# Side-chain changes in a nanobody modelled against a bacterial toxin

A tyrosine stands midway along a helical stretch of the target, with lysine and arginine side chains on either side of it. The protein is a bacterial cytotoxic translational repressor from a toxin-antitoxin stability system, and the binder was a 121-residue nanobody. All structures and effects on binding described here came from calculation rather than experiment.

Target sequence: MELKLKKQPQKYLASVDAPTRKKLYRALDSLSRLEGDIVPLKGYANRYRYKILHYRITFEWVKGEIVITVIEINTRTNIKY

Starting nanobody: QVQLQESGGGLVQAGGSLRLSCTYSGQISSIRAIGWFRQAPGKERETVATIQLRIGFTQYADAVKGRFTISRDNAKDTVYLEMNSLKPEDTAVYYCASDDDYSDYGEYDNWGQGTQVTVSS

This is the structural model for those sequences.
């Protein structure tokens, strides 16, 4: 399958250092095959989260389509009590 | 195995434009990325631009940002390097290369033969 990156993922990939970008390339390549730690997001029909290391990649995919739209790449945030 | 063939090089005056083509064939489904590289005589080879084919992400060397554009045409199995506002320092042999599934990530192990670009002042 083919990925389509929205603006936030493009900017994030451009902003990180080269070793980090390489790790994200591997993660996004695995995501393009729907391989890895993927969970559906509650309240969304076609939106999922891919979890790898401390990263969270939010994407949309409609079953039967060949395009996966990557919406957001974020890091885990600390939860304050 | 992937075969790469460059074309579109030539002589151009400073400020001019050229479009290079990299046509790939063979086991093309194994290609993760295509890159354009250049080497001037007596200098180290340097990265010009890369495109991650499955991811759809492009990168450019600082020296070419805003002047060069890398793109792909899936129907023709071709990656282009559109070079605008050319400068004499862009004179080099330009190579395309592929980063394939059978090598380490970021390792471009499969190379074309190169095409000469000469920018006259």
């Amino acid at each position: 399958m083919e990925l389509k990156l929205k603006k936030q993922p493009q900017k994030y990939l451009a902003s990180v250092d080269a070793p980090t970008r390489k790790k994200l390339y591997r993660a996004l390549d695995s995501l393009s095959r729907l391989e890895g730690d993927i969970v559906p997001l509650k309240g969304y029909a076609n939106r999922y989260r891919y979890k790898i290391l401390h990263y969270r990649i939010t994407f949309e995919w409609v079953k039967g389509e060949i395009v996966i739209t990557v919406i957001e790449i974020n890091t885990r945030t600390n939860i304050k009590y | 195995q992937v075969q790469l063939q460059e074309s579109g090089g030539g002589l151009v005056q400073a400020g001019g434009s050229l479009r290079l083509s990299c046509t790939y064939s063979g086991q093309i489904s194994s290609i993760r990325a295509i890159g354009w590289f250049r080497q001037a005589p007596g200098k180290e080879r340097e990265t010009v631009a890369t495109i991650q084919l499955r991811i759809g992400f492009t990168q450019y060397a600082d020296a070419v940002k805003g002047r060069f554009t890398i793109s792909r045409d899936n129907a023709k199995d071709t990656v282009y390097l559109e070079m605008n506002s050319l400068k004499p320092e862009d004179t080099a042999v330009y190579y395309c290369a592929s980063d394939d599934d059978y090598s380490d990530y970021g390792e471009y192990d499969n190379w074309g033969q190169g095409t000469q670009v000469t920018v006259s002042s």

Residues are numbered sequentially along each chain, not by an antibody scheme. In the starting model, the tyrosine, target Y25, met Q52, I55, F57 and Q59 of the binder's CDR2. Binder R54 formed a salt bridge with target D29, and Y105 of CDR3 lay against target R26. Each candidate was made from, and compared with, the current lead, initially the starting nanobody.

## 1. Position 52

With Q52->F in CDR2, predicted affinity fell sharply. The glutamine had rested against target Y25. Although phenylalanine can pair well with a tyrosine ring, this candidate could not be placed reliably, and the cause remained unclear.

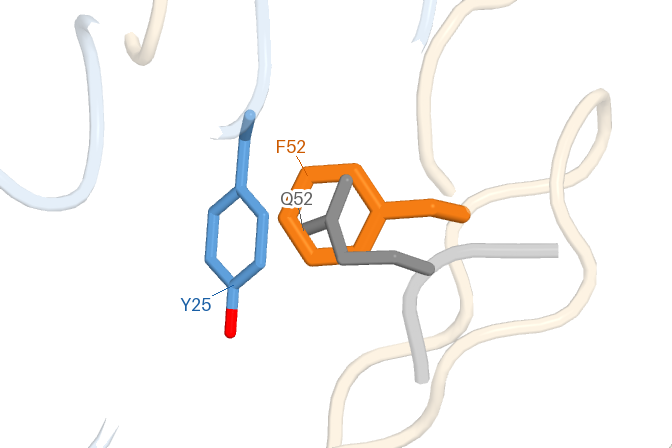
Q52->F beside target Y25, with the old side chain gray, the new one orange and target residues blue. Throughout, dashed lines are the polar contacts of just the one model drawn; only those that persist from model to model count as bonds in the text.

## 2. Position 101

The CDR3 change D101->G was predicted to be damaging. The aspartate had sat near the like charge of target D29, so its removal might have been expected to help. No dependable pose emerged, and the contacts did not explain the loss.

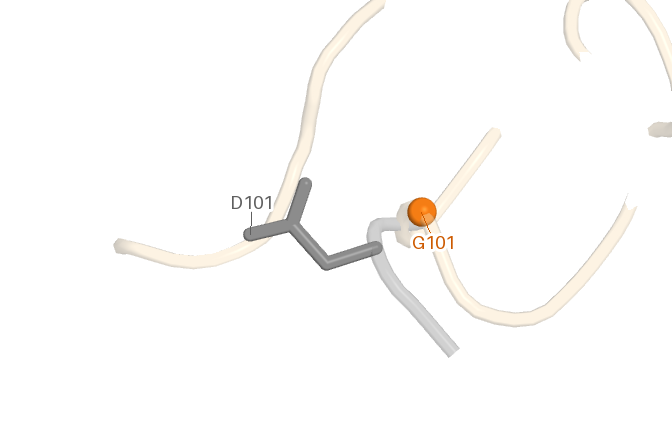
D101->G laid onto the earlier pose, with no target residue near enough to draw.

## 3. Position 59

Q59->M in CDR2 raised predicted affinity and became the current lead. Methionine kept the contact with target R21 but gave up glutamine's hydrogen bond to Y25. A flexible, nonpolar side chain may have suited the hydrocarbon stem of the arginine better than an amide did.

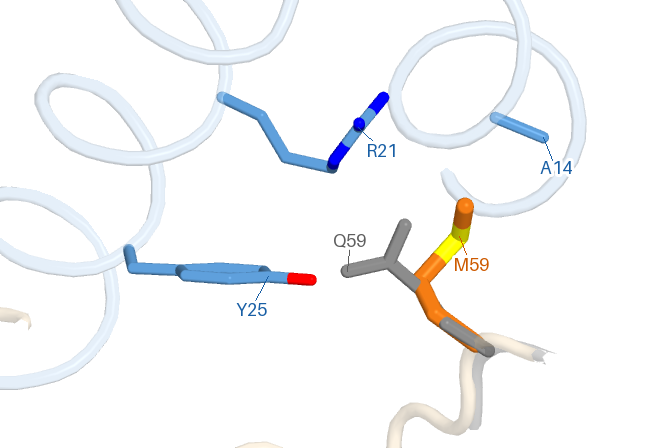
Q59->M with target A14, R21 and Y25.

## 4. Positions 32, 52 and 102

R32->I/Q52->F/Y102->G was predicted to be advantageous, and all three changes were carried forward. In CDR1, R32 had only grazed target D29, whereas I32 lay against both R26 and D29. F52 extended its position's reach from Y25 alone to K22, Y25 and R26. Neither residue at 102 made steady contact.

The binder also shifted. R54 lost its backbone hydrogen bond with target L3 and settled against R33, I55 reached D29, and F57 exchanged Q10 and L13 for L28. Broader nonpolar coverage of the helix plausibly helped, though no single change could be credited. Q52->F had been damaging alone, so its effect evidently depended on its surroundings.

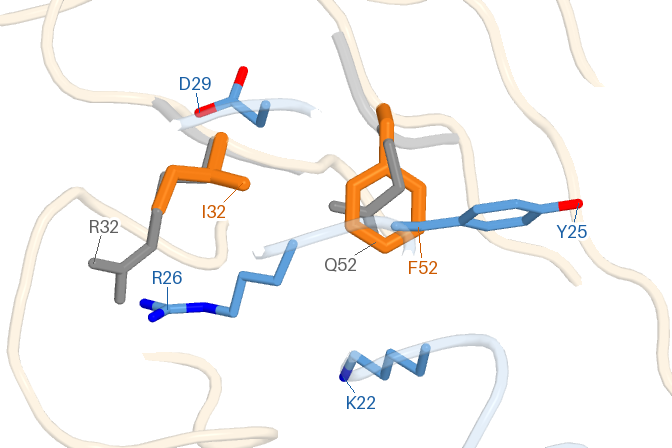
Q52->F and R32->I with target K22, Y25, R26 and D29, the old binder laid onto the new pose.

## 5. Position 108

Y108->D in CDR3 was predicted to be tolerated, with no clear gain, and was not retained. The tyrosine had leaned on target K22, which the aspartate scarcely reached. Either that packing mattered little or the opposite charge compensated for its loss.

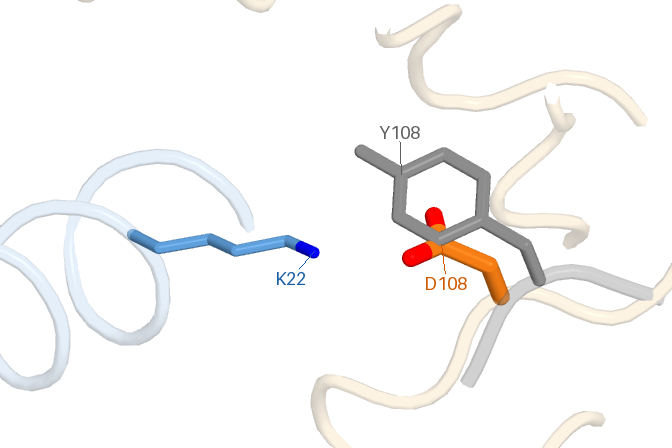
Y108->D beside target K22.

## 6. Positions 54, 57 and 106

Predicted affinity dropped steeply for R54->G/F57->V/G106->P, and no convincing complex formed. Glycine could not replace R54's salt bridge with target D29, and valine offered less surface than F57 had presented to L5, Y25 and L28. Proline restricted the CDR3 backbone near K22. Any of these could have contributed.

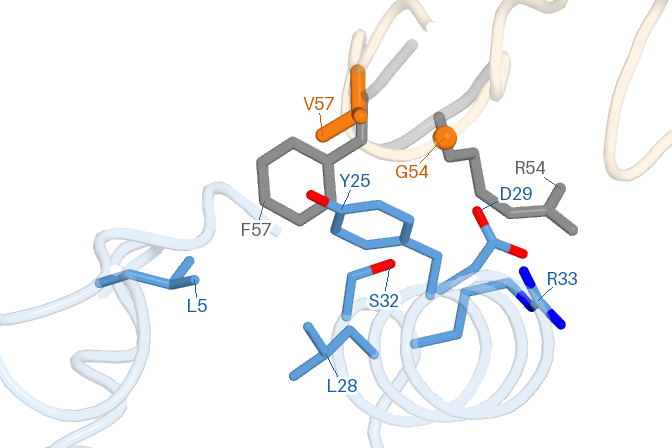
R54->G and F57->V with target L5, Y25, L28, D29, S32 and R33.

## 7. Positions 58, 59 and 102

T58->M/M59->Y/G102->Q was predicted to be severely damaging. T58 had only brushed target Y25 and G102 had no lasting contact, but M59 by then fitted among A18, K22 and Y25. A rigid ring may have been awkward there, although the uncertain pose and accompanying changes left this unresolved.

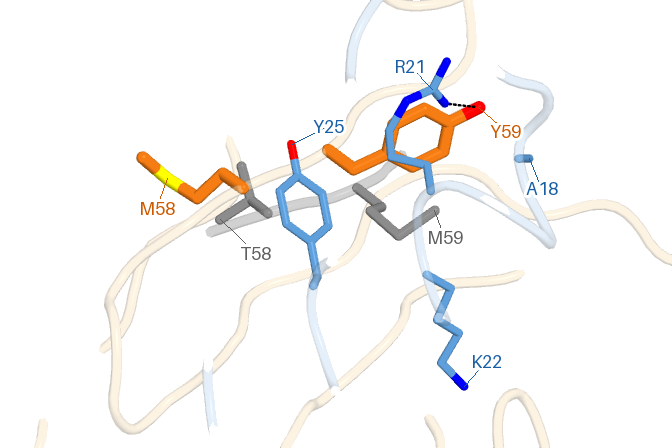
M59->Y and T58->M with target A18, R21, K22 and Y25.

## 8. Position 55

Under I55->W, predicted affinity fell a long way. This CDR2 isoleucine had nestled among target L3, Y25, L28 and D29. The candidate found no settled position, suggesting that the space could not accommodate a bulky indole.

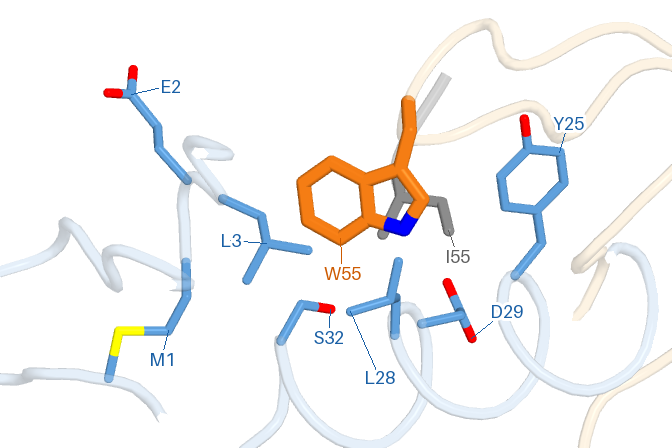
I55->W with target residues including L3, Y25, L28 and D29.

## 9. Position 59

M59->K brought a large fall in predicted affinity and left the pose undetermined. Lysine resembles methionine in length and flexibility, but it would bring a positive charge to the patch formed by target A18, K22 and Y25. Repulsion from K22 and nearby R21 was a plausible cause.

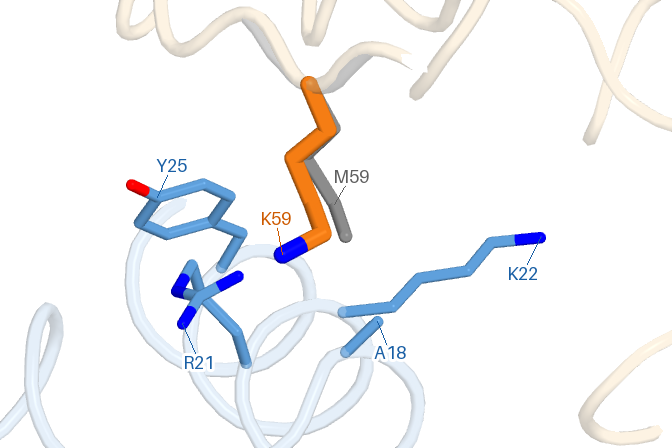
M59->K laid onto the earlier pose, with target A18, R21, K22 and Y25.

## 10. Position 101

Applied to the current lead, D101->G was predicted to be advantageous and was adopted. The aspartate had come to lie near target E35, another like charge, whereas glycine lightly touched R26. Binder S103 gained a backbone hydrogen bond to R26 as D100 lost one. Y105 loosened against R26, and F57 left L28.

Charge relief alone was an incomplete explanation, since the same change had been damaging in candidate 2. In the shifted pose, glycine may also have let CDR3 rearrange around R26.

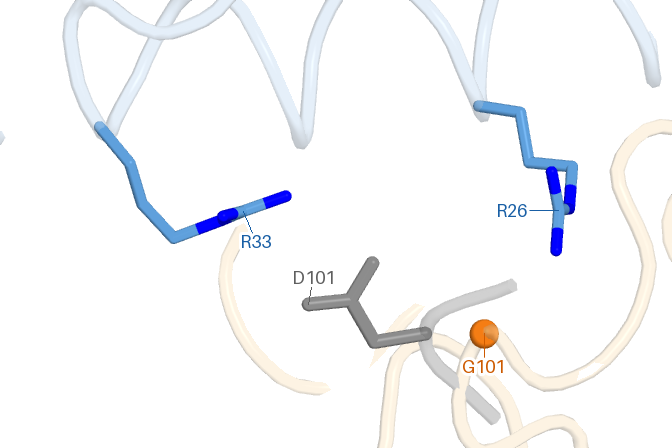
D101->G with target R26 and R33.

## 11. Position 59

The reversion M59->Q was predicted to be highly damaging, and no trustworthy pose resulted. Methionine had covered target A18, R21, K22 and Y25. Consistent with candidate 3, this surface appeared to prefer nonpolar packing to a polar amide.

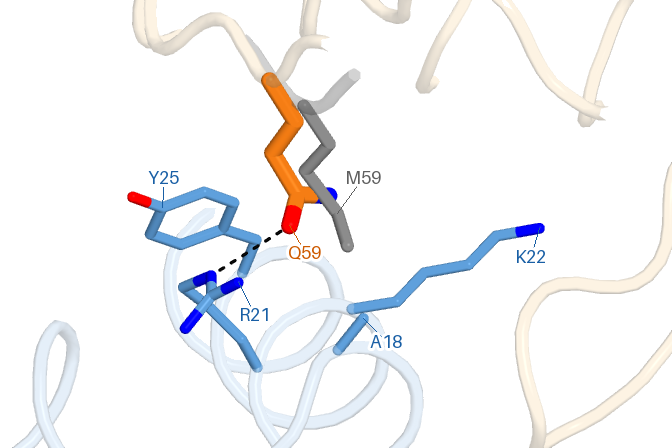
M59->Q with target A18, R21, K22 and Y25.

## 12. Position 32

Predicted affinity fell markedly with the reversion I32->R. Isoleucine had lain against target R26 and D29, and the arginine candidate could not be positioned with confidence. Its length and its charge, close to R26, may have outweighed any attraction to D29.

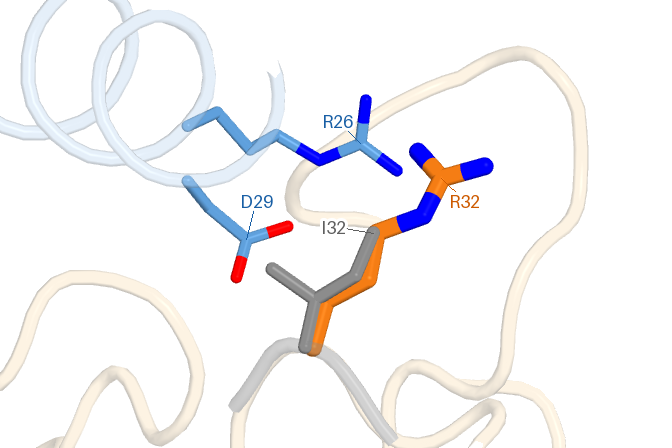
I32->R laid onto the earlier pose, with target R26 and D29.

## 13. Position 54

R54->K lowered predicted affinity greatly. Lysine lost the salt bridge with target D29 and the packing against R33, yet stayed near the like charge of R33. F57 regained L28, while I55 lost Y25. Positive charge was apparently insufficient without arginine's reach and flat guanidinium group.

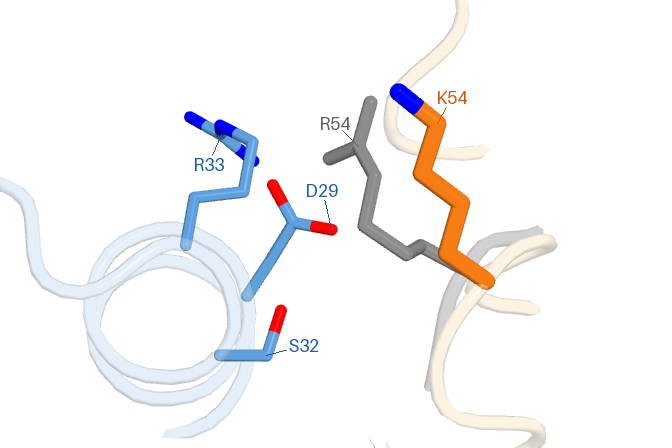
R54->K with target D29, S32 and R33.

## 14. Positions 55, 59 and 104

For I55->N/M59->L/D104->Q, predicted affinity fell heavily and the placement became unreliable. Asparagine put a polar group where I55 had met target L3, Y25 and L28, and branched leucine replaced the slender M59. D104 had made a backbone hydrogen bond to R26. The three effects could not be separated.

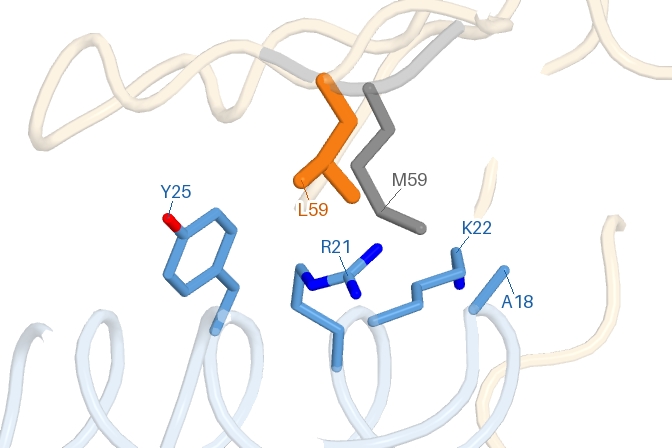
M59->L with target A18, R21, K22 and Y25.

## 15. Positions 32, 52 and 101

I32->L/F52->V/G101->K was predicted to be strongly damaging. The pose moved, taking residue 32 from target R26 and D29 to K22 and Y25, while V52 retained only Y25. K101 gained a salt bridge with D29 and a backbone hydrogen bond to R26, but approached the positive R33.

R54 gained a hydrogen bond to target S32, and F57 returned to Q10 and L13. However, I55 lost Y25 and D29, and M59 lost A18. The new contacts seemingly could not offset the poorer packing on the helix.

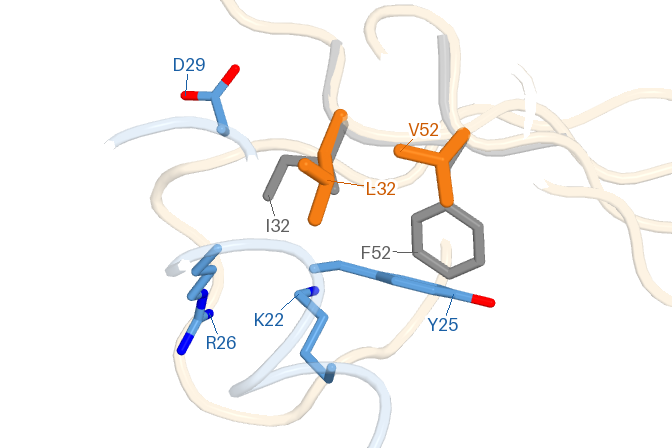
I32->L and F52->V with target K22, Y25, R26 and D29, the old binder laid onto the new pose.

## 16. Position 52

A large drop in predicted affinity followed F52->S. Serine kept target Y25 but could not span K22 and R26. The binder shifted, bringing its A33 and T50 to Y25, while I55 lost Y25 and D29 and R54 lost its packing on R33. The phenyl ring had probably helped hold the whole arrangement in place.

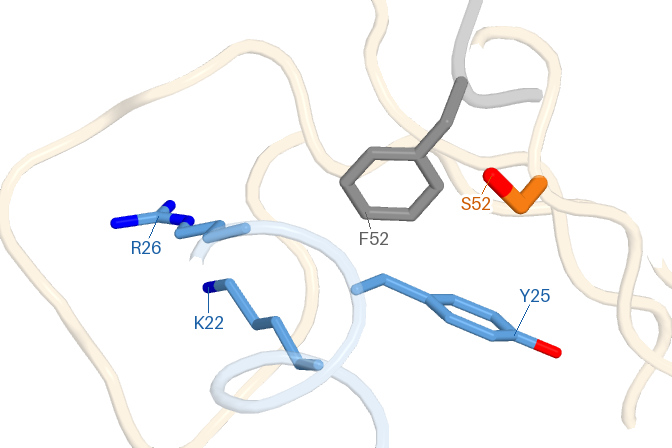
F52->S with target K22, Y25 and R26.

## 17. Position 105

Y105->V in CDR3 reduced predicted affinity. Both residues made only glancing contact with target R26, so the direct contacts did not account for the result. I55 lost Y25, hinting at an indirect effect on how the binder sat.

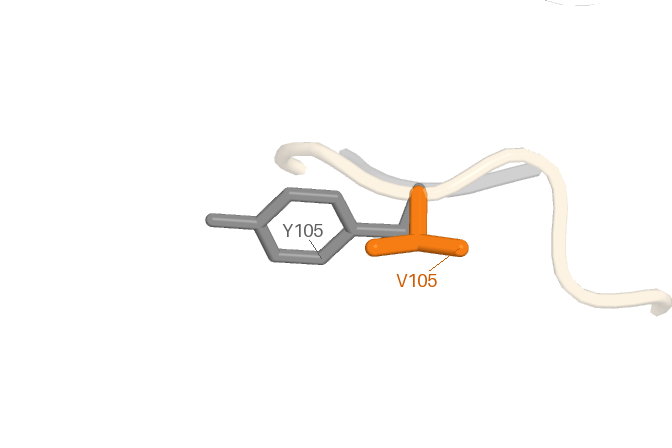
Y105->V, with no target residue near enough to draw.

## 18. Position 54

R54->L was predicted to be very damaging and yielded no credible pose. Leucine removed the like-charge pairing with target R33 but could not form the salt bridge with D29. As with lysine, losing that bridge was the likeliest cause.

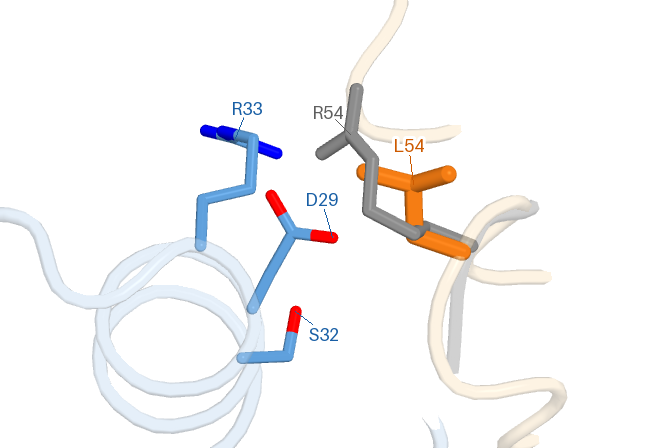
R54->L with target D29, S32 and R33.

## What the predictions favored

The best design was candidate 10, which carried R32->I/Q52->F/Q59->M/D101->G/Y102->G. Its predicted affinity was far above that of the starting nanobody, although its modelled interface was only moderately certain.

Final nanobody: QVQLQESGGGLVQAGGSLRLSCTYSGQISSIIAIGWFRQAPGKERETVATIFLRIGFTMYADAVKGRFTISRDNAKDTVYLEMNSLKPEDTAVYYCASDDGGSDYGEYDNWGQGTQVTVSS

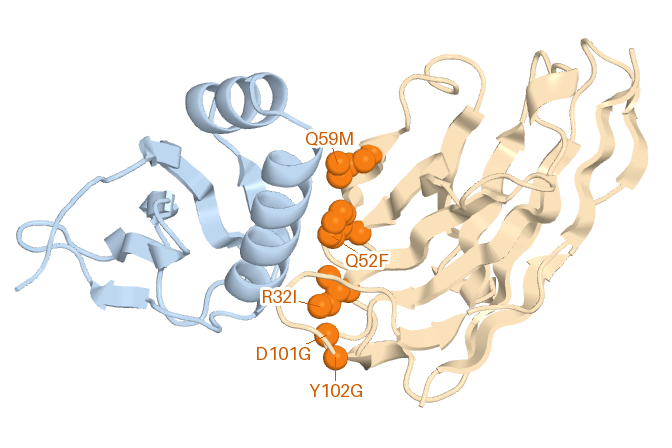
The final complex, with the target pale blue, the binder pale orange and side chains that differ from the start as orange spheres.

The predictions favored nonpolar coverage of target Y25 and the stems of its charged neighbors, mostly from CDR2. Binder position 52 called for an aromatic ring across K22, Y25 and R26, and position 59 for a flexible, uncharged methionine along A18 to Y25. Compact isoleucines suited position 55, beside L3 and L28, and position 32, against R26 and D29. F57 covered L5 and Y25 but was never changed alone.

Polar contacts completed the modelled interface. Position 54 needed arginine for its salt bridge with target D29. With glycine at 101, CDR3 held R26 through a salt bridge from D99 and backbone hydrogen bonds involving S103 and D104. Tyrosine was preferred to valine at 105, whereas 108 accepted aspartate.

In this pose, the predictions argued against lysine or glutamine at 59, arginine at 32, tryptophan at 55, a small side chain at 52, and lysine or leucine at 54. The preferences at 52 and 101 emerged only alongside other changes and should not be assumed to hold in a different pose.